Client: A lysine sits beside a tyrosine on one strand of my target, the tRNA-intron lyase from Pleistophoridae, offering a positive charge next to an aromatic ring. I have a nanobody aimed at that site.

The target sequence, possibly a single domain, is: MNHQKKLIRIKSYLTAAGYEISDGIKYGTDLLIYTHDKNKVHAKYACLAYDKQSYLSVVAVQRVVNGAGKILIFGDVKDDEVVFWRVERLSKRNEGDRMSGDNGG

The starting nanobody is: QVQLVESGGGLVQAGGSLRLSCAASGRTFSYMSVGWFRQAPGKEREFVAVVSPSGGSTDYAHSVKGRFTISRDNAKNTVYLQMNSLKPEDTAVYYCAVSVLPDLYGPYPYWGQGTQVTVSS

The predicted pose of the binder on its target:
Amino acid sequence: MNHQKKLIRIKSYLTAAGYEISDGIKYGTDLLIYTHDKNKVHAKYACLAYDKQSYLSVVAVQRVVNGAGKILIFGDVKDDEVVFWRVERLSKRNEGDRMSGDNGG
Amino acid sequence: QVQLVESGGGLVQAGGSLRLSCAASGRTFSYMSVGWFRQAPGKEREFVAVVSPSGGSTDYAHSVKGRFTISRDNAKNTVYLQMNSLKPEDTAVYYCAVSVLPDLYGPYPYWGQGTQVTVSS
């Protein structure tokens, strides 16, 4: 599934689940996700649609996102279902496991 | 997309134990945080316990700490609530709920139908 199709699926899923979302390009991500009314709170999450991003690109995005007090997550479509996982603190020993989402399975 | 079914409720004497189960449909349950909530007659629904997608993080309401244990078995798509040292005030309908995001504290858009727990004095 290409990145744009995946992003459409992720947006539809979040909206149907009652989350508010906005463009995340300011933080180098695809989306910002709000857990409450976005006119009253800052977004809690910044979301990248997973696309096998390089380790270095994810580390750079994570610094920006965490510096703004937000949590970086990946969204993906696995077996025709939308899933999300946190980008955990990255280190040399953990980079493969944390980026792939294998932690959830 | 996700459906939840609680089981394991029933009538038990004070001081007894019950184990509740929350079984989920779908292959994405292991990506979701799961919470247990309860509602006693005439009271507002209250938080009981929550577990992270991996099972590595948990939290509990103060009233149940040390007595209740939440755990999960992702291979079976099931989350458990072990309830020990039950008291009459634990009497309630118990619900499981999931967050589609990997966050312990919701929001929780998907809920089961509930299972009744009754603790007799």

Consultant: Every structure and binding effect here is computed, with nothing measured. Numbering runs sequentially along each chain, without an antibody scheme. In the starting model, the binder's CDR3 meets that pair, target K44 and Y45, while its L101 lies among target Y19, I33, Y45 and F84. All changes are to the binder, and each candidate is compared with the incumbent, the best design so far.

Client: Take R27->T + T28->K + S54->M. In CDR1, R27 forms a salt bridge with target D79, while T28 hydrogen-bonds to E81 and touches V83. In CDR2, S54 grazes target N103.

Consultant: The set is expected to hurt, and yields no reliable pose. Losing those polar contacts may matter, but no single change can be blamed.

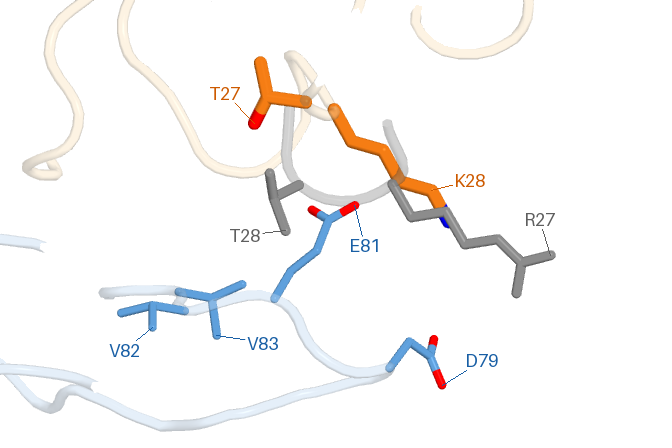
R27->T + T28->K near target D79, E81 and V83, with old side chains gray, new ones orange and target residues blue. Only one of the repeated predictions is pictured each time, with dashes for its possible hydrogen bonds; the text counts only contacts that most of the models share.

Client: What about S30->R? This CDR1 serine only brushes target G104.

Consultant: No real difference is predicted. The arginine finds no lasting partner, so the starting design stays.

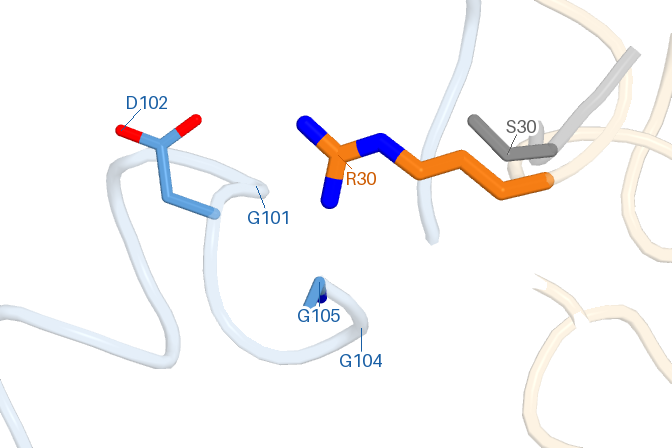
S30->R near target G101, D102 and G104.

Client: And D103->Y in CDR3? The aspartate makes a salt bridge with target K44, and both hydrogen-bonds to and rests against Y45.

Consultant: That is expected to hurt. Tyrosine lies against target K44, Y45 and I71, but nonpolar contact apparently cannot replace the charge pair and hydrogen bond.

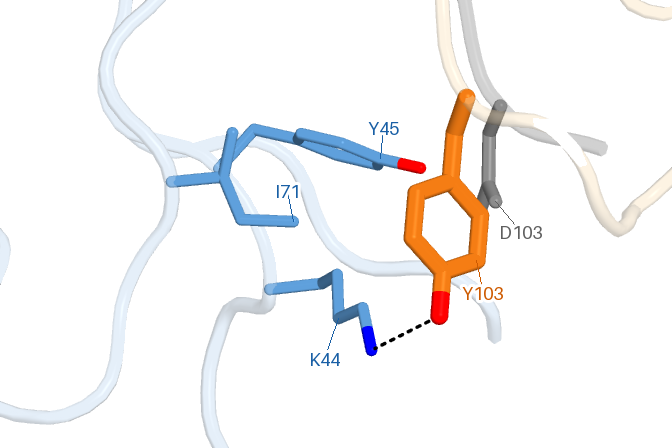
D103->Y with target K44, Y45 and I71.

Client: Next door is P102->G. The proline sits against target F84, W85 and R86.

Consultant: This change is expected to help, and makes a new incumbent. Glycine has no steady contact, and binder Y31 leaves target V83. However, binder S99 and the L101 backbone now hydrogen-bond to target Y19, and L101 reaches I73. A more flexible loop probably lets the neighbors settle better.

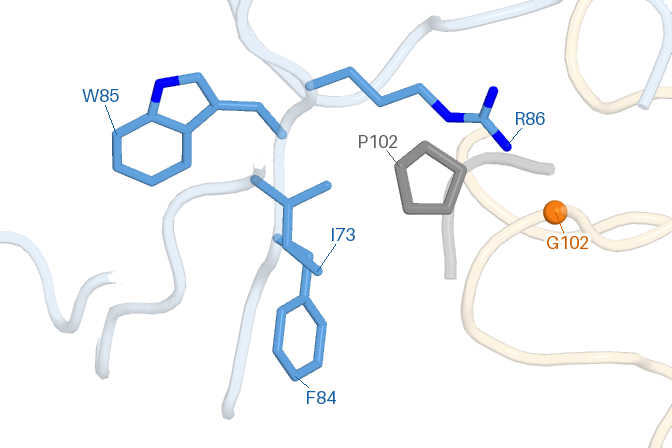
P102->G with target I73, F84, W85 and R86.

Client: Suppose that glycine, with no contact of its own, takes the change G102->Y.

Consultant: Tyrosine is expected to hurt. It touches target R86 and G101, but the binder's L101 backbone loses its bond to target Y19. Backbone freedom seems worth more here than side-chain contact.

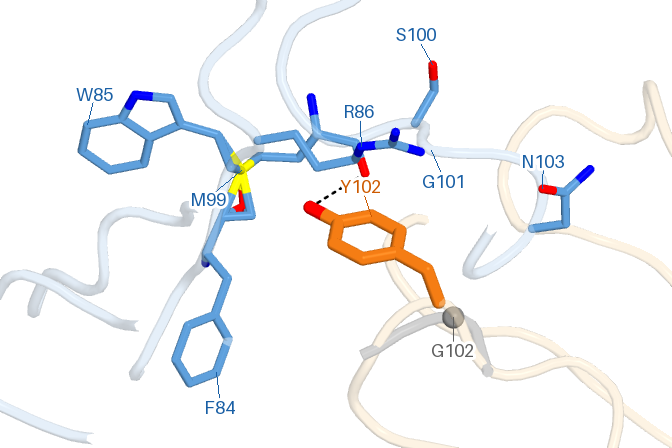
G102->Y near target W85, R86 and G101.

Client: How about S54->H + L104->Q + Y105->H? S54 now touches and hydrogen-bonds to target D102. In CDR3, L104 has no regular partner and Y105 skims target H36.

Consultant: The predicted effect is neutral, so the incumbent stands. Binder H54 loses the D102 contact, Q104 stays free and H105 still skims H36. Binder R27 gains a salt bridge with target D79, which may offset the loss.

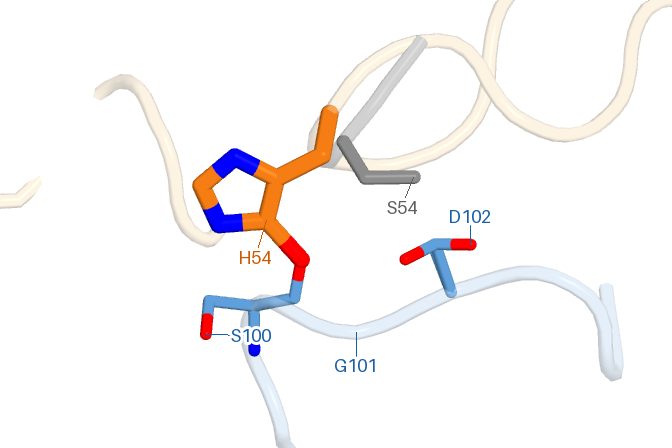
S54->H near target S100, G101 and D102.

Client: What of V100->M? This CDR3 valine nestles against target Y13, A17 and Y19.

Consultant: It is expected to hurt badly. Methionine keeps only Y13, and a new salt bridge from binder R27 to target E81 does not compensate. A short, branched side chain likely fits this spot better.

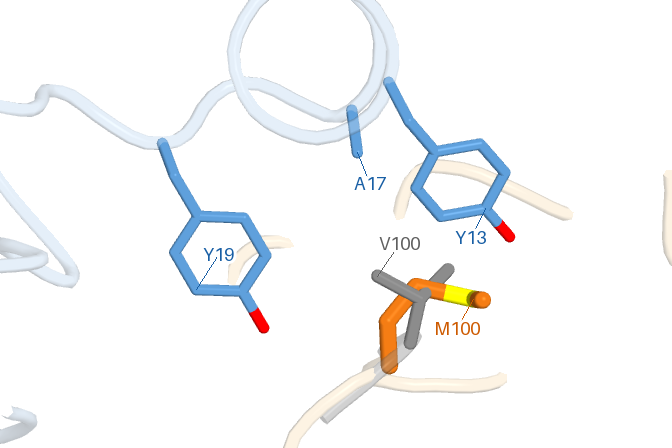
V100->M with target Y13, A17 and Y19.

Client: And Y31->K in CDR1? In this incumbent, the tyrosine has no consistent target contact.

Consultant: Binding is expected to stay about level. Lysine finds no partner either, and binder V100 slips off target Y19. Y31 is retained.

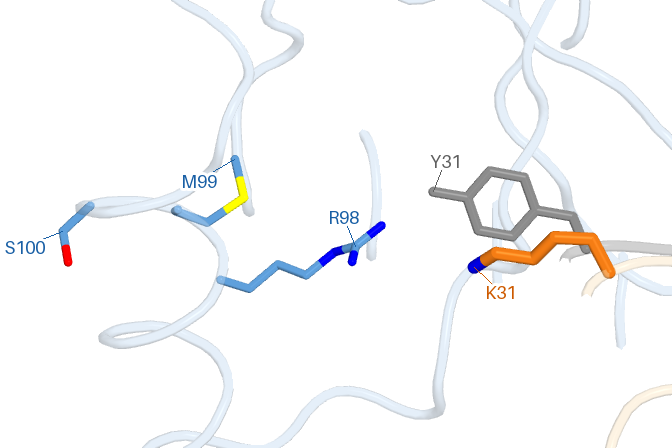
Y31->K near target R98, M99 and S100.

Client: Consider P109->S, late in CDR3, where the proline rests on target A17.

Consultant: Serine is expected to help, and joins G102 in the incumbent. It keeps that contact and adds a hydrogen bond to the A17 backbone. Proline cannot donate a hydrogen bond, which plausibly explains the gain.

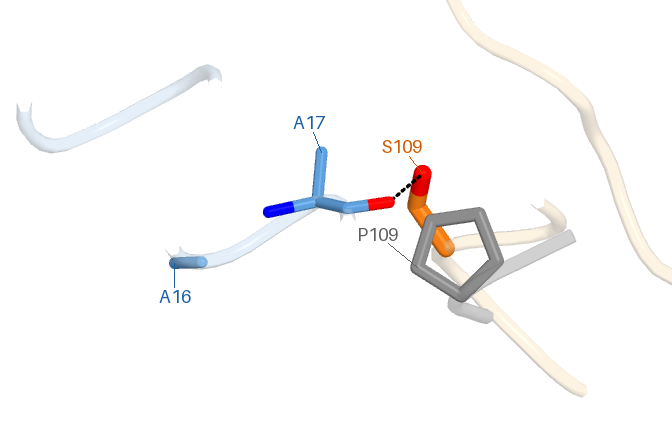
P109->S beside target A16 and A17.

Client: What happens with P53->S + V100->W + D103->L? P53 in CDR2 touches target N103, and V100 touches Y13. Binder D103 pairs with target K44 and hydrogen-bonds to Y19 and Y45.

Consultant: Together they are expected to hurt severely, with no dependable pose. Enlarging V100 and removing D103's charge each fared poorly before, so both are suspects, though their shares are unknown.

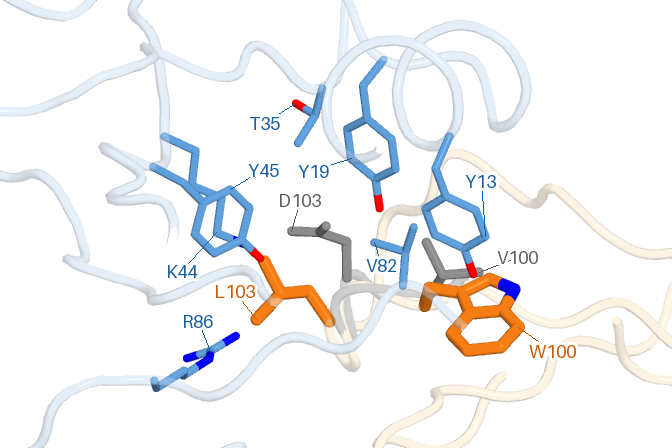
V100->W + D103->L overlaid on the incumbent's pose, near target Y13, Y19, K44 and Y45.

Client: Then M32->Q + L104->Y + S109->V? M32 in CDR1 grazes target Y13, L104 has no stable contact, and S109 bonds to the backbone of target A17.

Consultant: This candidate is expected to hurt a great deal. Binder V109 still touches A17 but has no hydroxyl for the bond, while Q32 and Y104 add nothing. The pose shifts, and binder Q1 loses target E81 and V82. The missing hydroxyl is only one possible cause.

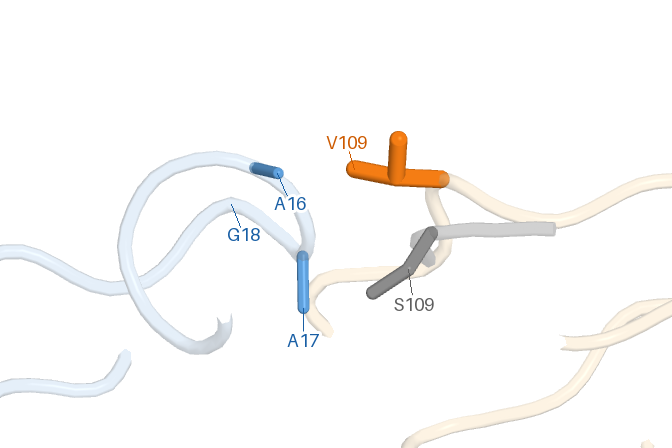
S109->V beside target A16, A17 and G18.

Client: How does M32->L + S33->A + S99->N fare? M32 grazes target Y13, its neighbor S33 has no steady contact, and S99 in CDR3 hydrogen-bonds to target Y19.

Consultant: The combination is expected to help, and all of it carries forward. L32 and A33 make no lasting contact, and N99 merely brushes target Y19 and Y45. The pose shifts, though: binder T28 meets target E81, and Y31 touches V83 and bonds to the G101 backbone. Binder Q1 gives up target E81 and V82, and L101 gives up L14. The benefit may come from reseating CDR1, but this candidate cannot show which change is responsible.

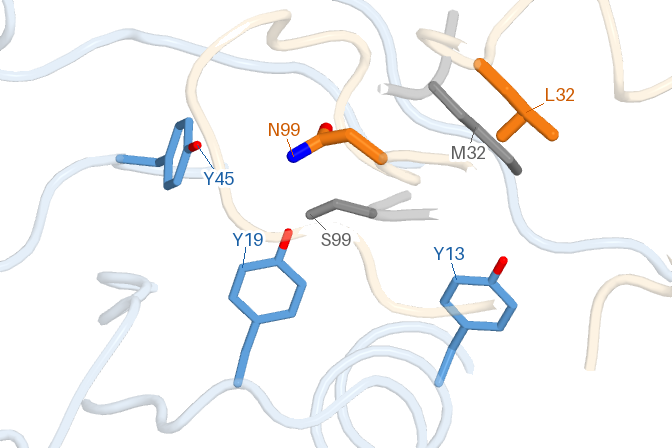
M32->L + S99->N near target Y13, Y19 and Y45.

Client: What about G106->L? That CDR3 glycine lies just within reach of target K44 and Y45.

Consultant: Expect it to hurt considerably. Leucine only skims target T35, K44 and Y45. Binder T28 loses target E81 and V83, although R27 gains a bond to the V82 backbone. The loop may need glycine's small size or unusual backbone angles.

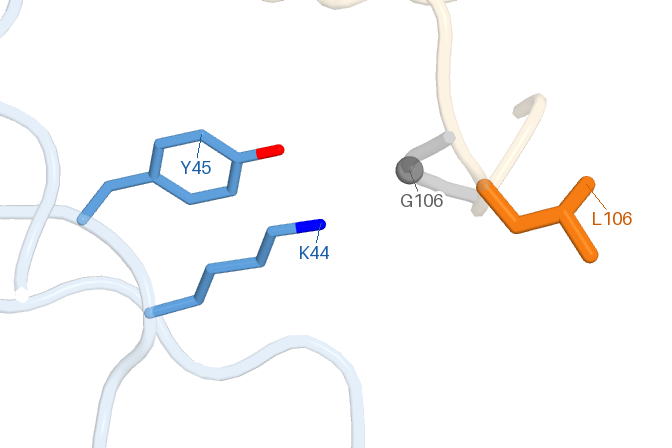
G106->L near target K44 and Y45.

Client: And D103->R? The aspartate still engages target K44 and Y45.

Consultant: Reversing the charge is expected to hurt greatly, and no convincing pose emerges. Arginine would put a positive charge near K44. As with tyrosine, the likely lesson is that this position needs its acid.

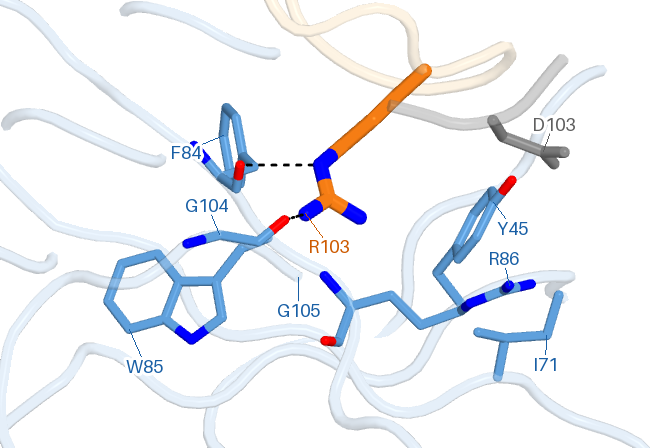
D103->R near target Y45, I71 and R86.

Client: What does N99->S do, with L32 and A33 kept? The asparagine only lightly touches target Y19 and Y45.

Consultant: Going back is expected to hurt, even though serine restores the hydrogen bond to Y19. The pose shifts, returning binder Q1 to target E81 and V82, while T28 loses E81 and Y31 loses V83 and G101. So N99 itself contributes in this background, probably through how it positions the binder.

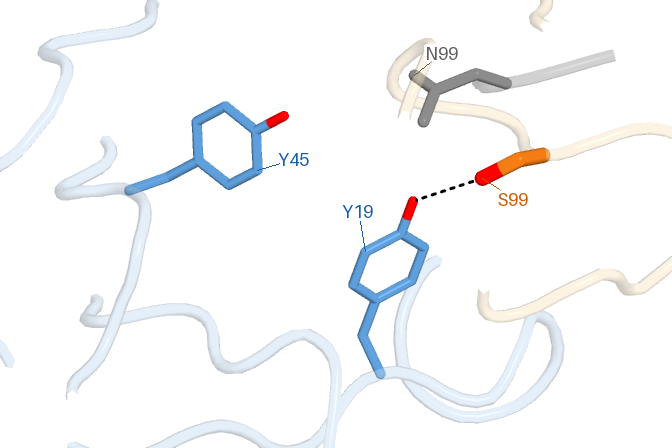
N99->S with target Y19 and Y45.

Client: Try G106->D, at the glycine bordering target K44 and Y45.

Consultant: It is expected to hurt sharply. Despite the nearby lysine, the aspartate finds no steady partner, and the binder adopts a different pose. With leucine also faring badly, glycine itself appears to be what suits this position.

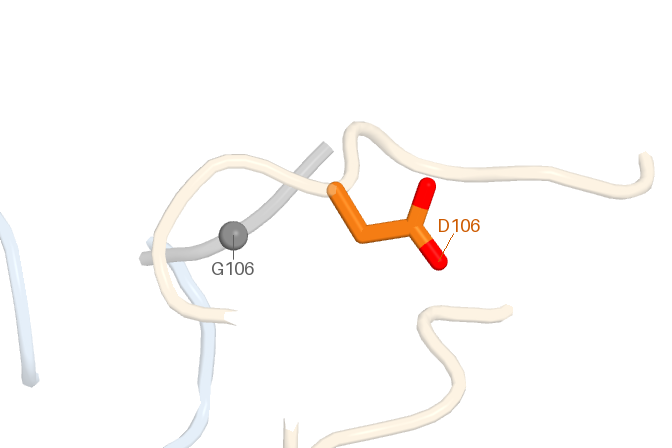
G106->D with the incumbent overlaid on the candidate's pose, and no target residue close enough to draw.

Client: What about Y31->R? The tyrosine now lies against target V83 and W85 and hydrogen-bonds to the G101 backbone.

Consultant: Arginine is expected to hurt substantially. It bonds to the target's F84 backbone but gives up the ring's contacts. Binder S109 also loses its bond to target A17, and Y110 leaves that residue. Lysine was tolerated when Y31 was idle, so the ring's value seems to depend on the pose.

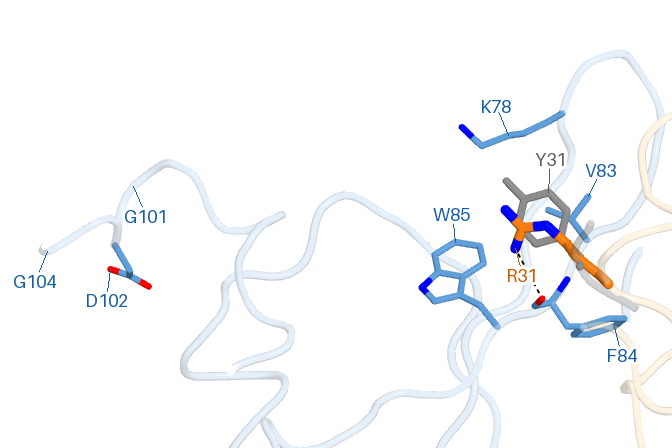
Y31->R near target V83, F84, W85 and G101.

Client: And N99->F, replacing the asparagine at the edge of target Y19 and Y45?

Consultant: That is expected to hurt heavily, leaving no trustworthy pose. The ring may be too large for a place where the smaller serine and asparagine both fit.

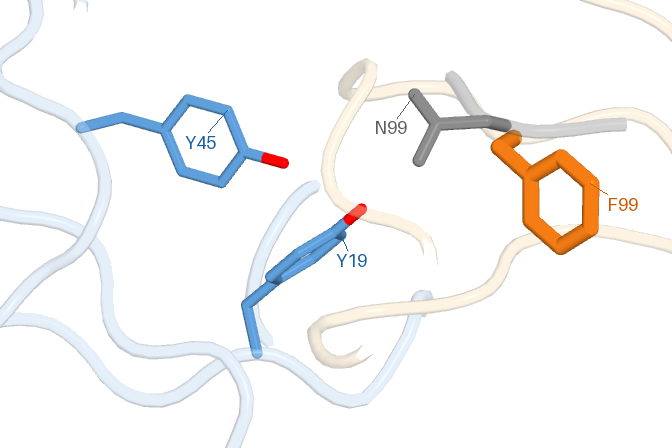
N99->F overlaid on the incumbent's pose, near target Y19 and Y45.

Client: Which design comes out best overall?

Consultant: The one carrying M32->L + S33->A + S99->N + P102->G + P109->S. It is predicted to bind far better than the starting design, with a confidently modelled interface.

Its sequence is: QVQLVESGGGLVQAGGSLRLSCAASGRTFSYLAVGWFRQAPGKEREFVAVVSPSGGSTDYAHSVKGRFTISRDNAKNTVYLQMNSLKPEDTAVYYCAVNVLGDLYGPYSYWGQGTQVTVSS

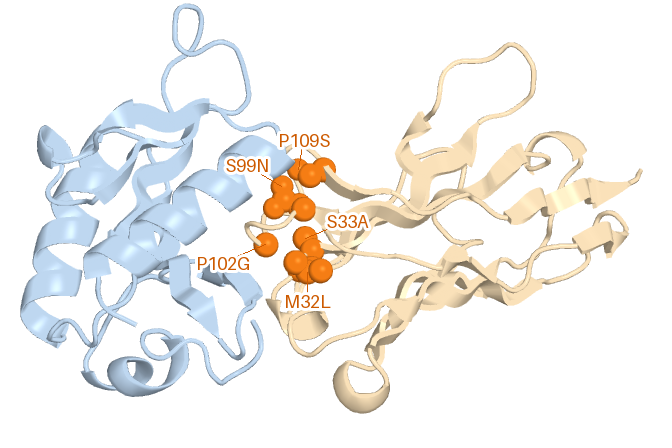
The whole final complex, with the target pale blue, the binder pale orange and side chains that differ from the start as orange spheres.

Client: So what does this target want from a binder?

Consultant: The predictions favor an aspartate at binder 103 facing target K44 and Y45, a compact valine at 100 against Y13, and a serine at 109 bonding to the A17 backbone. Binder L101 fills the hydrophobic patch of target Y19, I33, Y45, I73 and F84, and P107 rests on Y19 and T35, though neither was varied. In CDR1, the favored pose sets T28 against target E81 and V83, and an aromatic Y31 against V83 and W85.

They also favor glycines at binder 102 and 106 and asparagine at 99, which seem to shape the fit while hardly touching the target. They argue against bulk at 99, 100, 102 or 106, an acid at 106, losing the acid at 103, and replacing Y31 with arginine once its ring is engaged.